Substitutions in a minibinder against the bactofilin CcmA

The target is protein CcmA, of the bactofilin family, from Paracoccaceae.

Target sequence: MSNSSPAGKSVLASDLKITGDIVSKGSIEVMGEIDGSITADSVIVSHEGNVKGTIAAKTVDMRGSMNGKVDSGTLTLRSAAQVTAEVVYTTLSIESGAQVEGSFKIKKA

Starting binder sequence: SYEQEVIFLENEEEFEEYLEYLEEQGFELERLSRRPEFKIYAAEKGDYLINVIWEEDEPPQVLIMRKPQ

The predicted pose of the binder on its target:
Amino acid sequence: MSNSSPAGKSVLASDLKITGDIVSKGSIEVMGEIDGSITADSVIVSHEGNVKGTIAAKTVDMRGSMNGKVDSGTLTLRSAAQVTAEVVYTTLSIESGAQVEGSFKIKKA
Amino acid sequence: SYEQEVIFLENEEEFEEYLEYLEEQGFELERLSRRPEFKIYAAEKGDYLINVIWEEDEPPQVLIMRKPQ
């Protein structure tokens, strides 16, 4: 029986593969593979996670792989991240070790 | 949210000069991209992380962050 006392956190386990659109008002942690779109308040893509498509969230913590588009407020690309994306952000940090290609455009406040 | 300062540079020459300046100041730099039309660096020293981004035909960006504890 899952405990739902945290504010709507969903964990997509490492052996899970989803094709489609995921919508949440809360947080999503991606440990598996997503081919499609994710819309949430907060997204964590774990180092084993792999997203192909679109992420739209207020915060994105990218530790794994991303290919496609990211629209976020705060985006952090961690040292193991592998990102090929068109990115629109308000605040961005990219740690040493990340591999990054694409385009990066800051949102006007 | 992070505290971040954003500086826009004028051109690729200023982008290269800024990288040299960061090295002179003791930052450890790493290029995070491979394609010639897109250059992105992470520069780290102490609690600071600086990203320097150049894209062909765009003003370069310098993003200065202090890492949270």

All structures and binding outcomes described here come from computation rather than measurement.

1. The first trial introduces p.Ala42Val into the starting binder, which serves as the parent, and gives a predicted gain. Both side chains rest against target Ser96, but branched valine may fill the space beside this target loop more fully. The hydrogen bonds to Ser96 also shift, with binder Glu44 letting go and binder Glu30 forming one, while binder Glu55 gains a salt bridge to target Lys105. The variant becomes the parent.

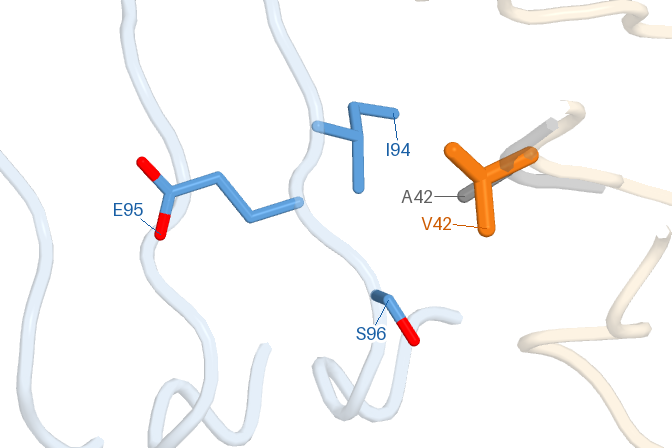
The p.Ala42Val substitution near target Ile94, Glu95 and Ser96, with the old side chain in gray, the new one in orange and target residues in blue. Each close-up shows one of several predicted models, with close polar atoms joined by dashes; only those that persist from model to model count as bonds in the text.

2. With p.Arg34Lys, predicted binding is essentially unchanged. This binder loop residue makes a backbone hydrogen bond with target Glu101 before and after, and such a bond plausibly depends little on which basic side chain is present. Binder Glu30 also settles against target Ser96, without evident benefit. The parent stays.

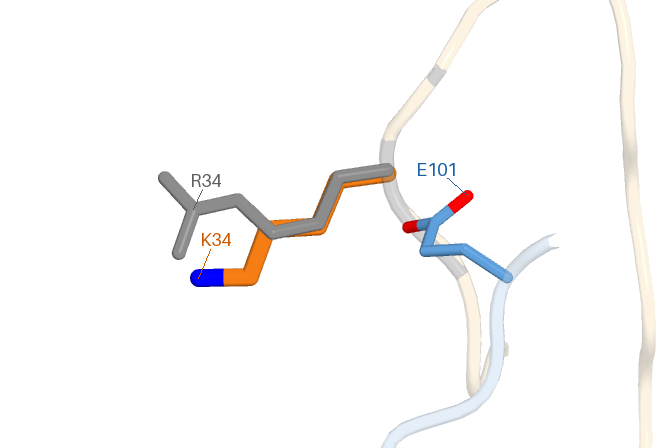
The p.Arg34Lys substitution beside target Glu101.

3. The neighboring substitution, p.Arg35Lys, performs on a par with the parent in silico. Arginine lies against target Glu101, whereas the shorter lysine only grazes it. The positive charge is preserved, and the closeness of this contact seems to matter little. Lysine is not retained.

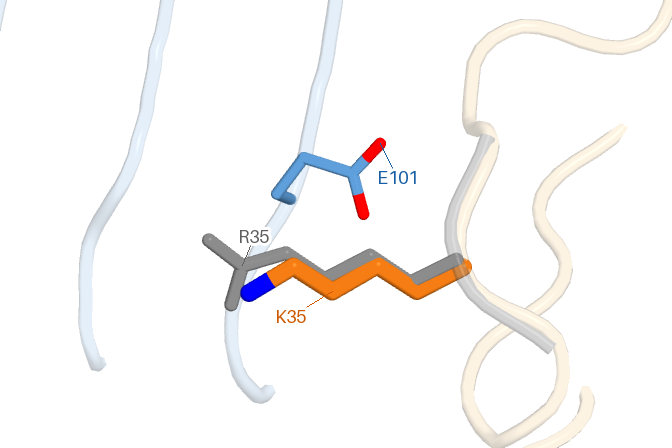
The p.Arg35Lys substitution beside target Glu101.

4. The combination p.Val6Pro/p.Ile7Leu/p.Arg34Lys/p.Arg35Lys is predicted to bind worse. Proline keeps valine's contact with target Ile106, position 7 remains out of regular contact, and both lysines meet target Glu101. Binder Leu49 even gains a contact with target Glu95, so the contacts do not explain the loss. Each lysine was neutral alone, which casts suspicion on the binder's first strand, where proline removes a backbone hydrogen bond donor and could disturb the sheet. The set is discarded.

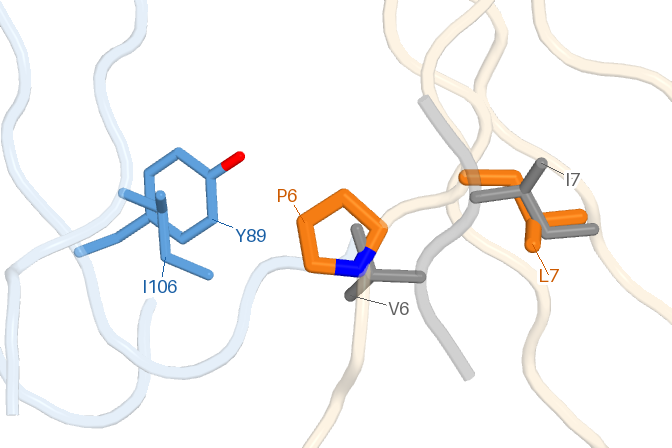
The p.Val6Pro and p.Ile7Leu substitutions with target Tyr89 and Ile106.

5. A large predicted loss follows p.Leu32Phe. In the parent, this binder loop leucine nestles against target Ile94 and Ala98 while its backbone hydrogen bonds to that of target Val100. Phenylalanine lies against target Gln99 and Val100 instead, and the backbone bond disappears, as does the one between binder Arg34 and target Glu101. The ring probably fits the leucine site poorly and displaces the loop. A new salt bridge from binder Arg35 to Glu101 and added contacts at binder Val42 do not compensate, and leucine stays.

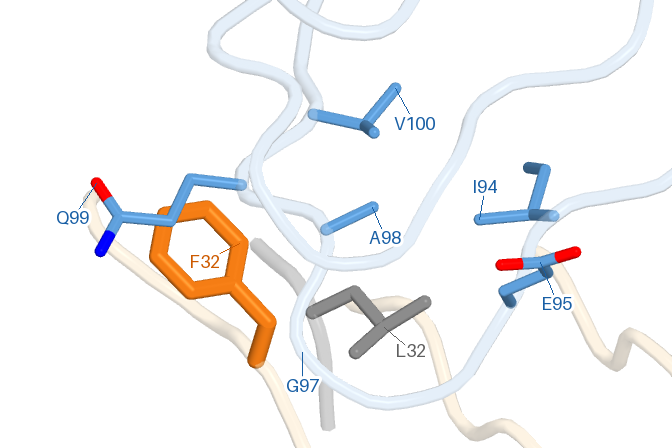
The p.Leu32Phe substitution among target Ile94, Glu95, Gly97, Ala98, Gln99 and Val100.

6. The p.Ile40Val variant outperforms the parent in silico. Isoleucine, on the binder's third strand, touches target Ile94, Val100 and Phe104, while valine reaches only Val100. However, binder Ser33 now meets Val100 and binder Ile53 meets Phe104. Removing a methylene group may let the surrounding residues settle onto this hydrophobic patch, so a residue's own contacts can be a poor guide to its value. This variant is the new parent.

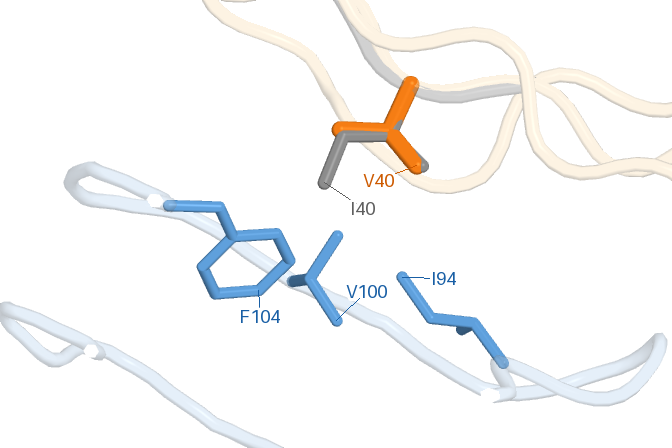
The p.Ile40Val substitution facing target Ile94, Val100 and Phe104.

7. Together, p.Phe8Tyr/p.Arg34Gln/p.Arg35His/p.Met65Phe give a predicted loss. On the binder's first strand, tyrosine has only a marginal contact with target Ile106, where phenylalanine sat firmly. Gln34 keeps the backbone bond to target Glu101, His35 lies closer against it than arginine did, and Phe65 takes over methionine's contact with target Ser93. Looser packing at Ile106 or less positive charge beside the acidic Glu101 could be responsible, but the trial cannot separate them. None is carried forward.

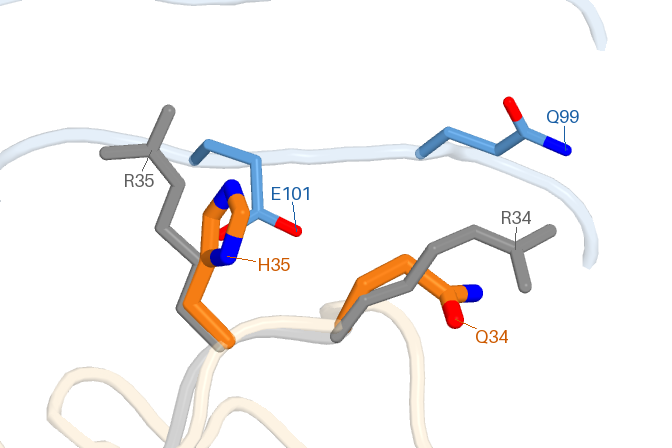
The p.Arg34Gln and p.Arg35His substitutions near target Gln99 and Glu101.

8. The variant p.Tyr18Phe/p.Leu29Ile/p.Val40Ile/p.Met65Glu underperforms by a wide margin in silico. Binder positions 18 and 29 have no lasting contact with the target in either form, and Glu65 hydrogen bonds to target Ser93. Ile40 again reaches target Ile94 and Phe104, while binder Ser33 and Ile53 lose the contacts they gained in trial 6. That reversal probably contributes, although the other substitutions may add to the loss. The parent is kept.

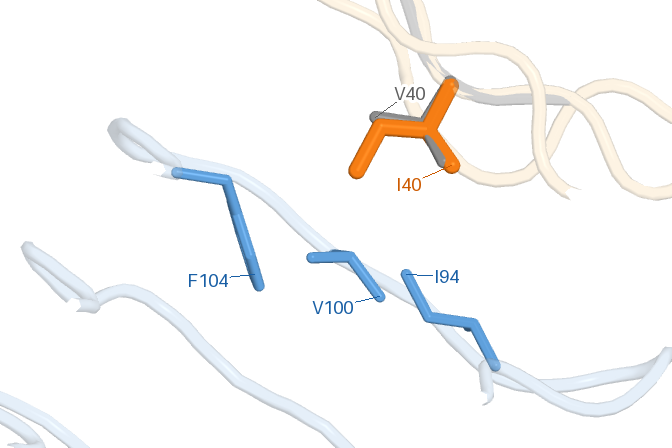
The p.Val40Ile substitution facing target Ile94, Val100 and Phe104.

9. On its own, p.Met65Glu makes no appreciable difference to predicted binding. On the binder's last strand, methionine's packing against target Ser93 is exchanged for a hydrogen bond, and the small polar serine appears to accept either partner. Glu65 alone is therefore unlikely to explain the previous trial. Methionine stays.

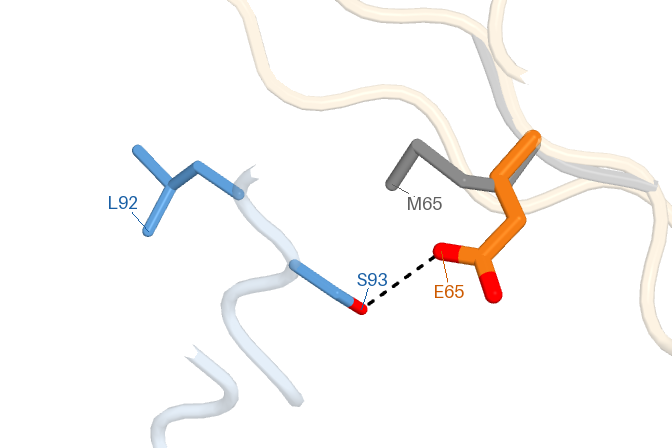
The p.Met65Glu substitution near target Leu92 and Ser93.

10. The charge reversal p.Glu56Lys is neutral in silico. Neither side chain engages the target consistently from this binder loop, which probably explains why the sign of the charge matters so little. The parent is unchanged.

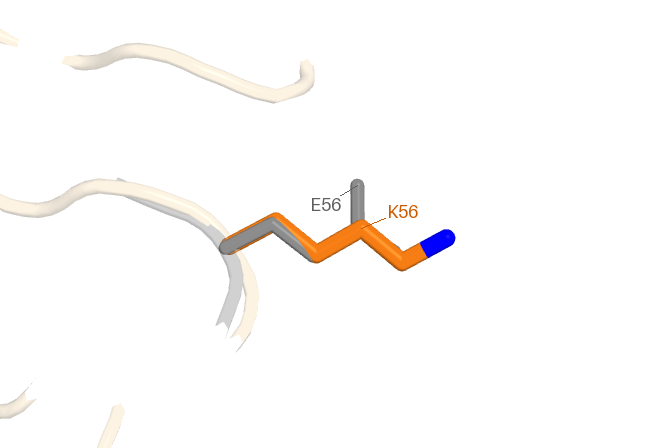
The p.Glu56Lys substitution, with no target residue close enough to be drawn.

11. Tested on the parent that now carries Val40, p.Arg34Lys again brings neither a predicted gain nor a loss. The backbone hydrogen bond with target Glu101 persists, as in trial 2, suggesting that the two basic residues are interchangeable here. The substitution is not adopted.

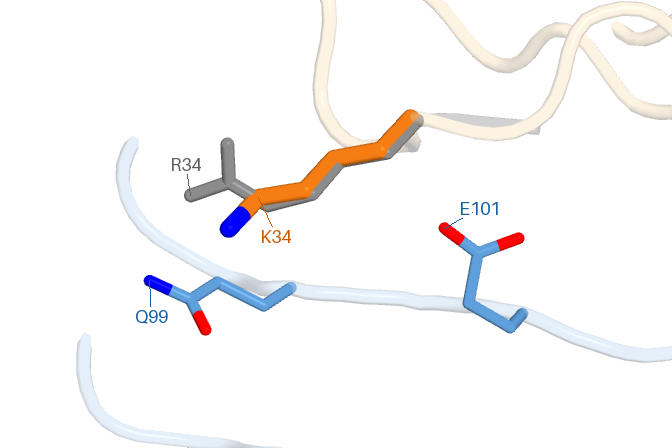
The p.Arg34Lys substitution near target Gln99 and Glu101.

12. The p.Glu23Arg variant is predicted to bind about as well as the parent. Position 23 lies in the binder's helix, where neither glutamate nor arginine has a stable contact with the target. As in trial 10, reversing a charge outside the interface has little effect, and the parent stands.

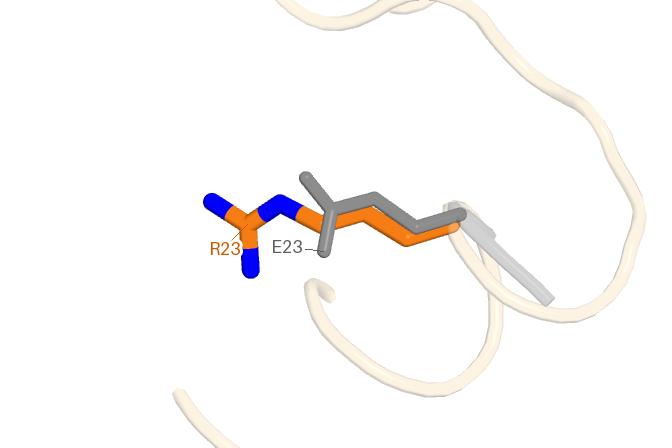
The p.Glu23Arg substitution, with no target residue near enough to appear.

13. With p.Asn51Leu, the binder is predicted to bind much worse. Asparagine, on its fourth strand, both lies against target Ile94 and hydrogen bonds to that residue's backbone. Leucine is similar in size and spreads over target Leu92, Ser93 and Ile94, but its side chain cannot form the bond. It probably covers a polar backbone group without satisfying it, a cost that broader packing fails to repay. Asparagine is retained.

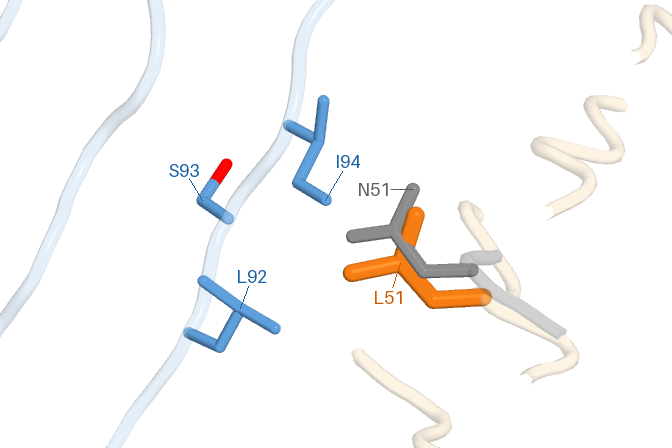
The p.Asn51Leu substitution against target Leu92, Ser93 and Ile94.

14. The set p.Gln4Leu/p.Phe38Leu/p.Glu55Ile/p.Leu63Val produces a large predicted loss. The complex cannot be modelled reliably, so only the parent's contacts can be read. Binder Gln4 hydrogen bonds to the backbone of target Leu92, and binder Glu55 bonds to the backbone of target Phe104 and forms a salt bridge with target Lys105. Aliphatic side chains can do neither job. Binder Phe38, which spans target Val100 to Phe104, and binder Leu63, against target Tyr89 and Leu92, both become smaller. Losing the polar anchors is a plausible cause, but no substitution is isolated, and the set is rejected.

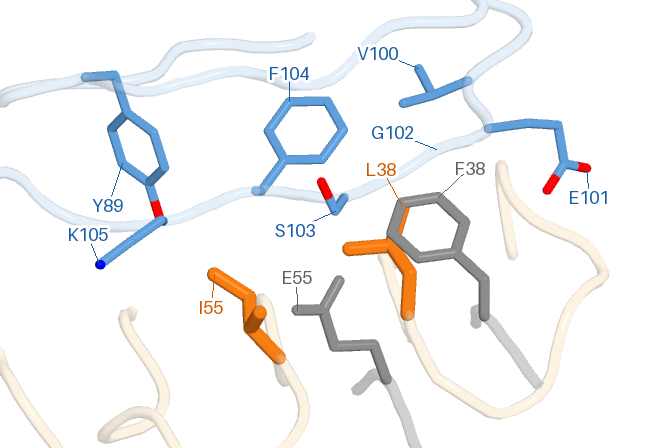
The p.Phe38Leu and p.Glu55Ile substitutions with target Tyr89 and the stretch from Val100 to Lys105.

15. The combination p.Arg34Lys/p.Arg35Lys/p.Phe38Leu/p.Tyr48Trp is predicted to bind better. Lys34 preserves the backbone hydrogen bond with target Glu101, and Lys35 adds another while lying closer against that residue than arginine did. Leu38 covers less than phenylalanine, touching only target Glu101 and Phe104, and position 48 stays clear of the target. The smaller residue at 38 may let the loop approach Glu101 more closely. Because the lysines were neutral singly and the other two were never tested alone, the gain belongs to the group, all of which passes into the new parent.

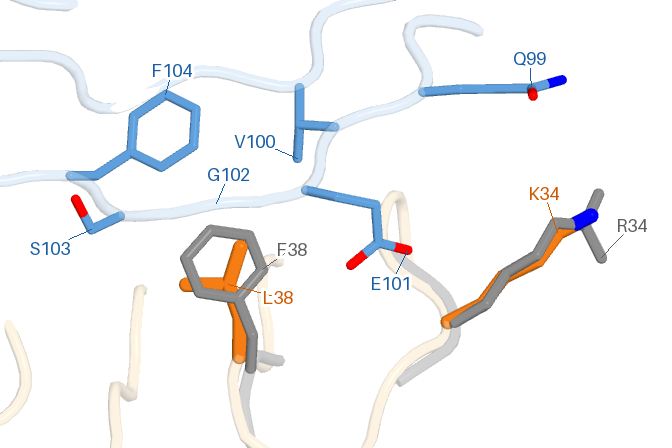
The p.Phe38Leu and p.Arg34Lys substitutions along the target stretch from Gln99 to Phe104.

16. Predicted binding holds level with p.Glu58Asp. Aspartate is shorter but keeps the salt bridge from this binder loop to target Lys105, perhaps because the loop and the flexible lysine can adjust to the difference in reach. Glutamate remains in the parent.

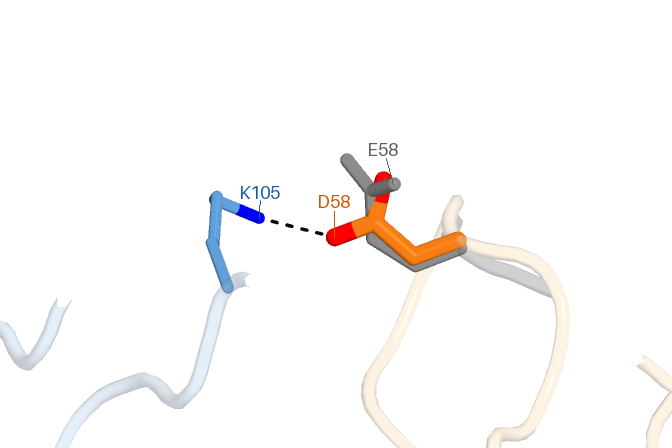
The p.Glu58Asp substitution beside target Lys105.

17. The variant p.Lys34Glu/p.Lys39Arg/p.Asn51Phe/p.Glu55Asp strongly underperforms in silico. No dependable bound arrangement emerges, so any explanation rests on the parent. Phe51 removes the amide that bonds to the backbone of target Ile94, making it a leading suspect after trial 13. In addition, Glu34 puts a negative charge near target Glu101, and Asp55 may be too short to reach both the backbone of target Phe104 and the side chain of target Lys105. Binder Lys39 had no regular target contact to lose. The parent is retained.

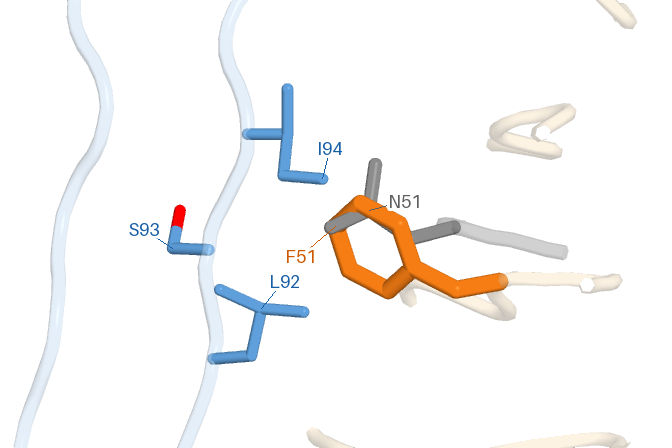
The p.Asn51Phe substitution near target Leu92, Ser93 and Ile94.

18. The p.Val40Met substitution results in a predicted loss. Like isoleucine before it, methionine extends beyond target Val100 to Ile94 and Phe104, and once again binder Ile53 is out of contact with Phe104. Binder Leu38 gains a contact with Val100, but this does not offset the change. All three residues tried at position 40 fit the inference that a larger side chain crowds its neighbors. Valine stays.

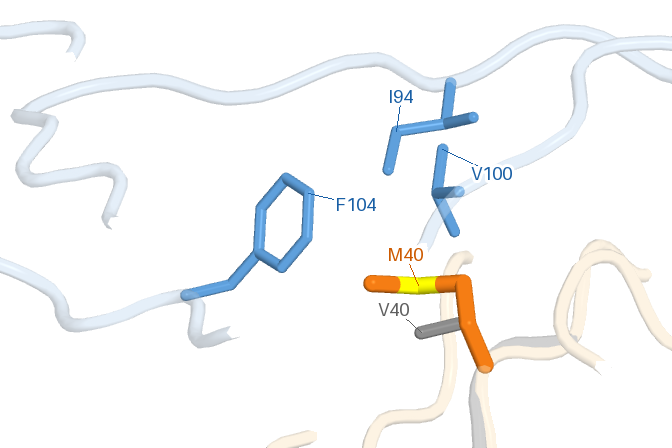
The p.Val40Met substitution facing target Ile94, Val100 and Phe104.

The best design overall is the one from trial 15, which carries p.Arg34Lys/p.Arg35Lys/p.Phe38Leu/p.Ile40Val/p.Ala42Val/p.Tyr48Trp. It is predicted to bind far better than the starting binder, and its interface is modelled with confidence.

Final binder sequence: SYEQEVIFLENEEEFEEYLEYLEEQGFELERLSKKPELKVYVAEKGDWLINVIWEEDEPPQVLIMRKPQ

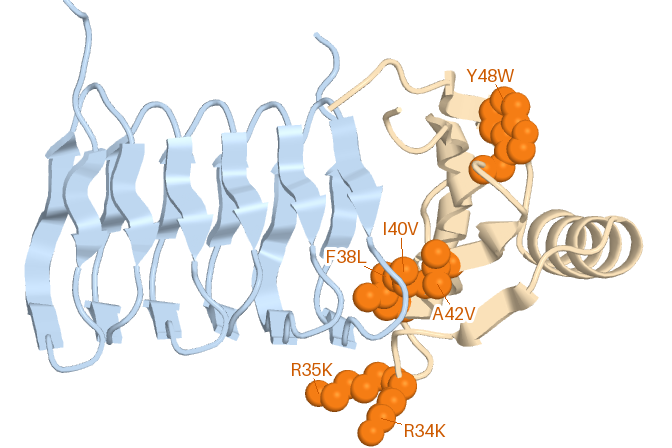
The whole final complex, with the target in pale blue, the binder in pale orange and the side chains that differ from the start as orange spheres.

Against CcmA, the predictions favor a binder that follows the target from Tyr89 to Ile106 and satisfies its exposed backbone. The clearest preferences are for asparagine at binder position 51, bonded to the backbone of target Ile94, and leucine at 32, seated against target Ile94 and Ala98 with its backbone paired to Val100. The final model also uses binder Gln4 at the backbone of target Leu92, and binder Glu55 and Gln61 at the backbone of target Phe104, though none of these was tested singly.

For packing, the predictions favor modest aliphatic side chains: valine at binder position 40 against target Val100, leaving room for binder Ile53 at target Phe104, and valine at 42 beside target Ser96. Leucine at 38 suits the best combination, while binder Val6 and Phe8 cover target Ile106. Basic residues at binder positions 34 and 35 are compatible with target Glu101, and either acidic residue at 58 pairs with target Lys105. Position 65 accepts methionine or glutamate, and charge reversals at 23 and 56 make little predicted difference.

The changes to avoid, on these predictions, are an aromatic ring at 32, a side chain larger than valine at 40 and a hydrophobic replacement at 51. Proline in the binder's first strand and the removal of polar side chains at 4 and 55 also warrant caution, although that evidence comes only from combined substitutions.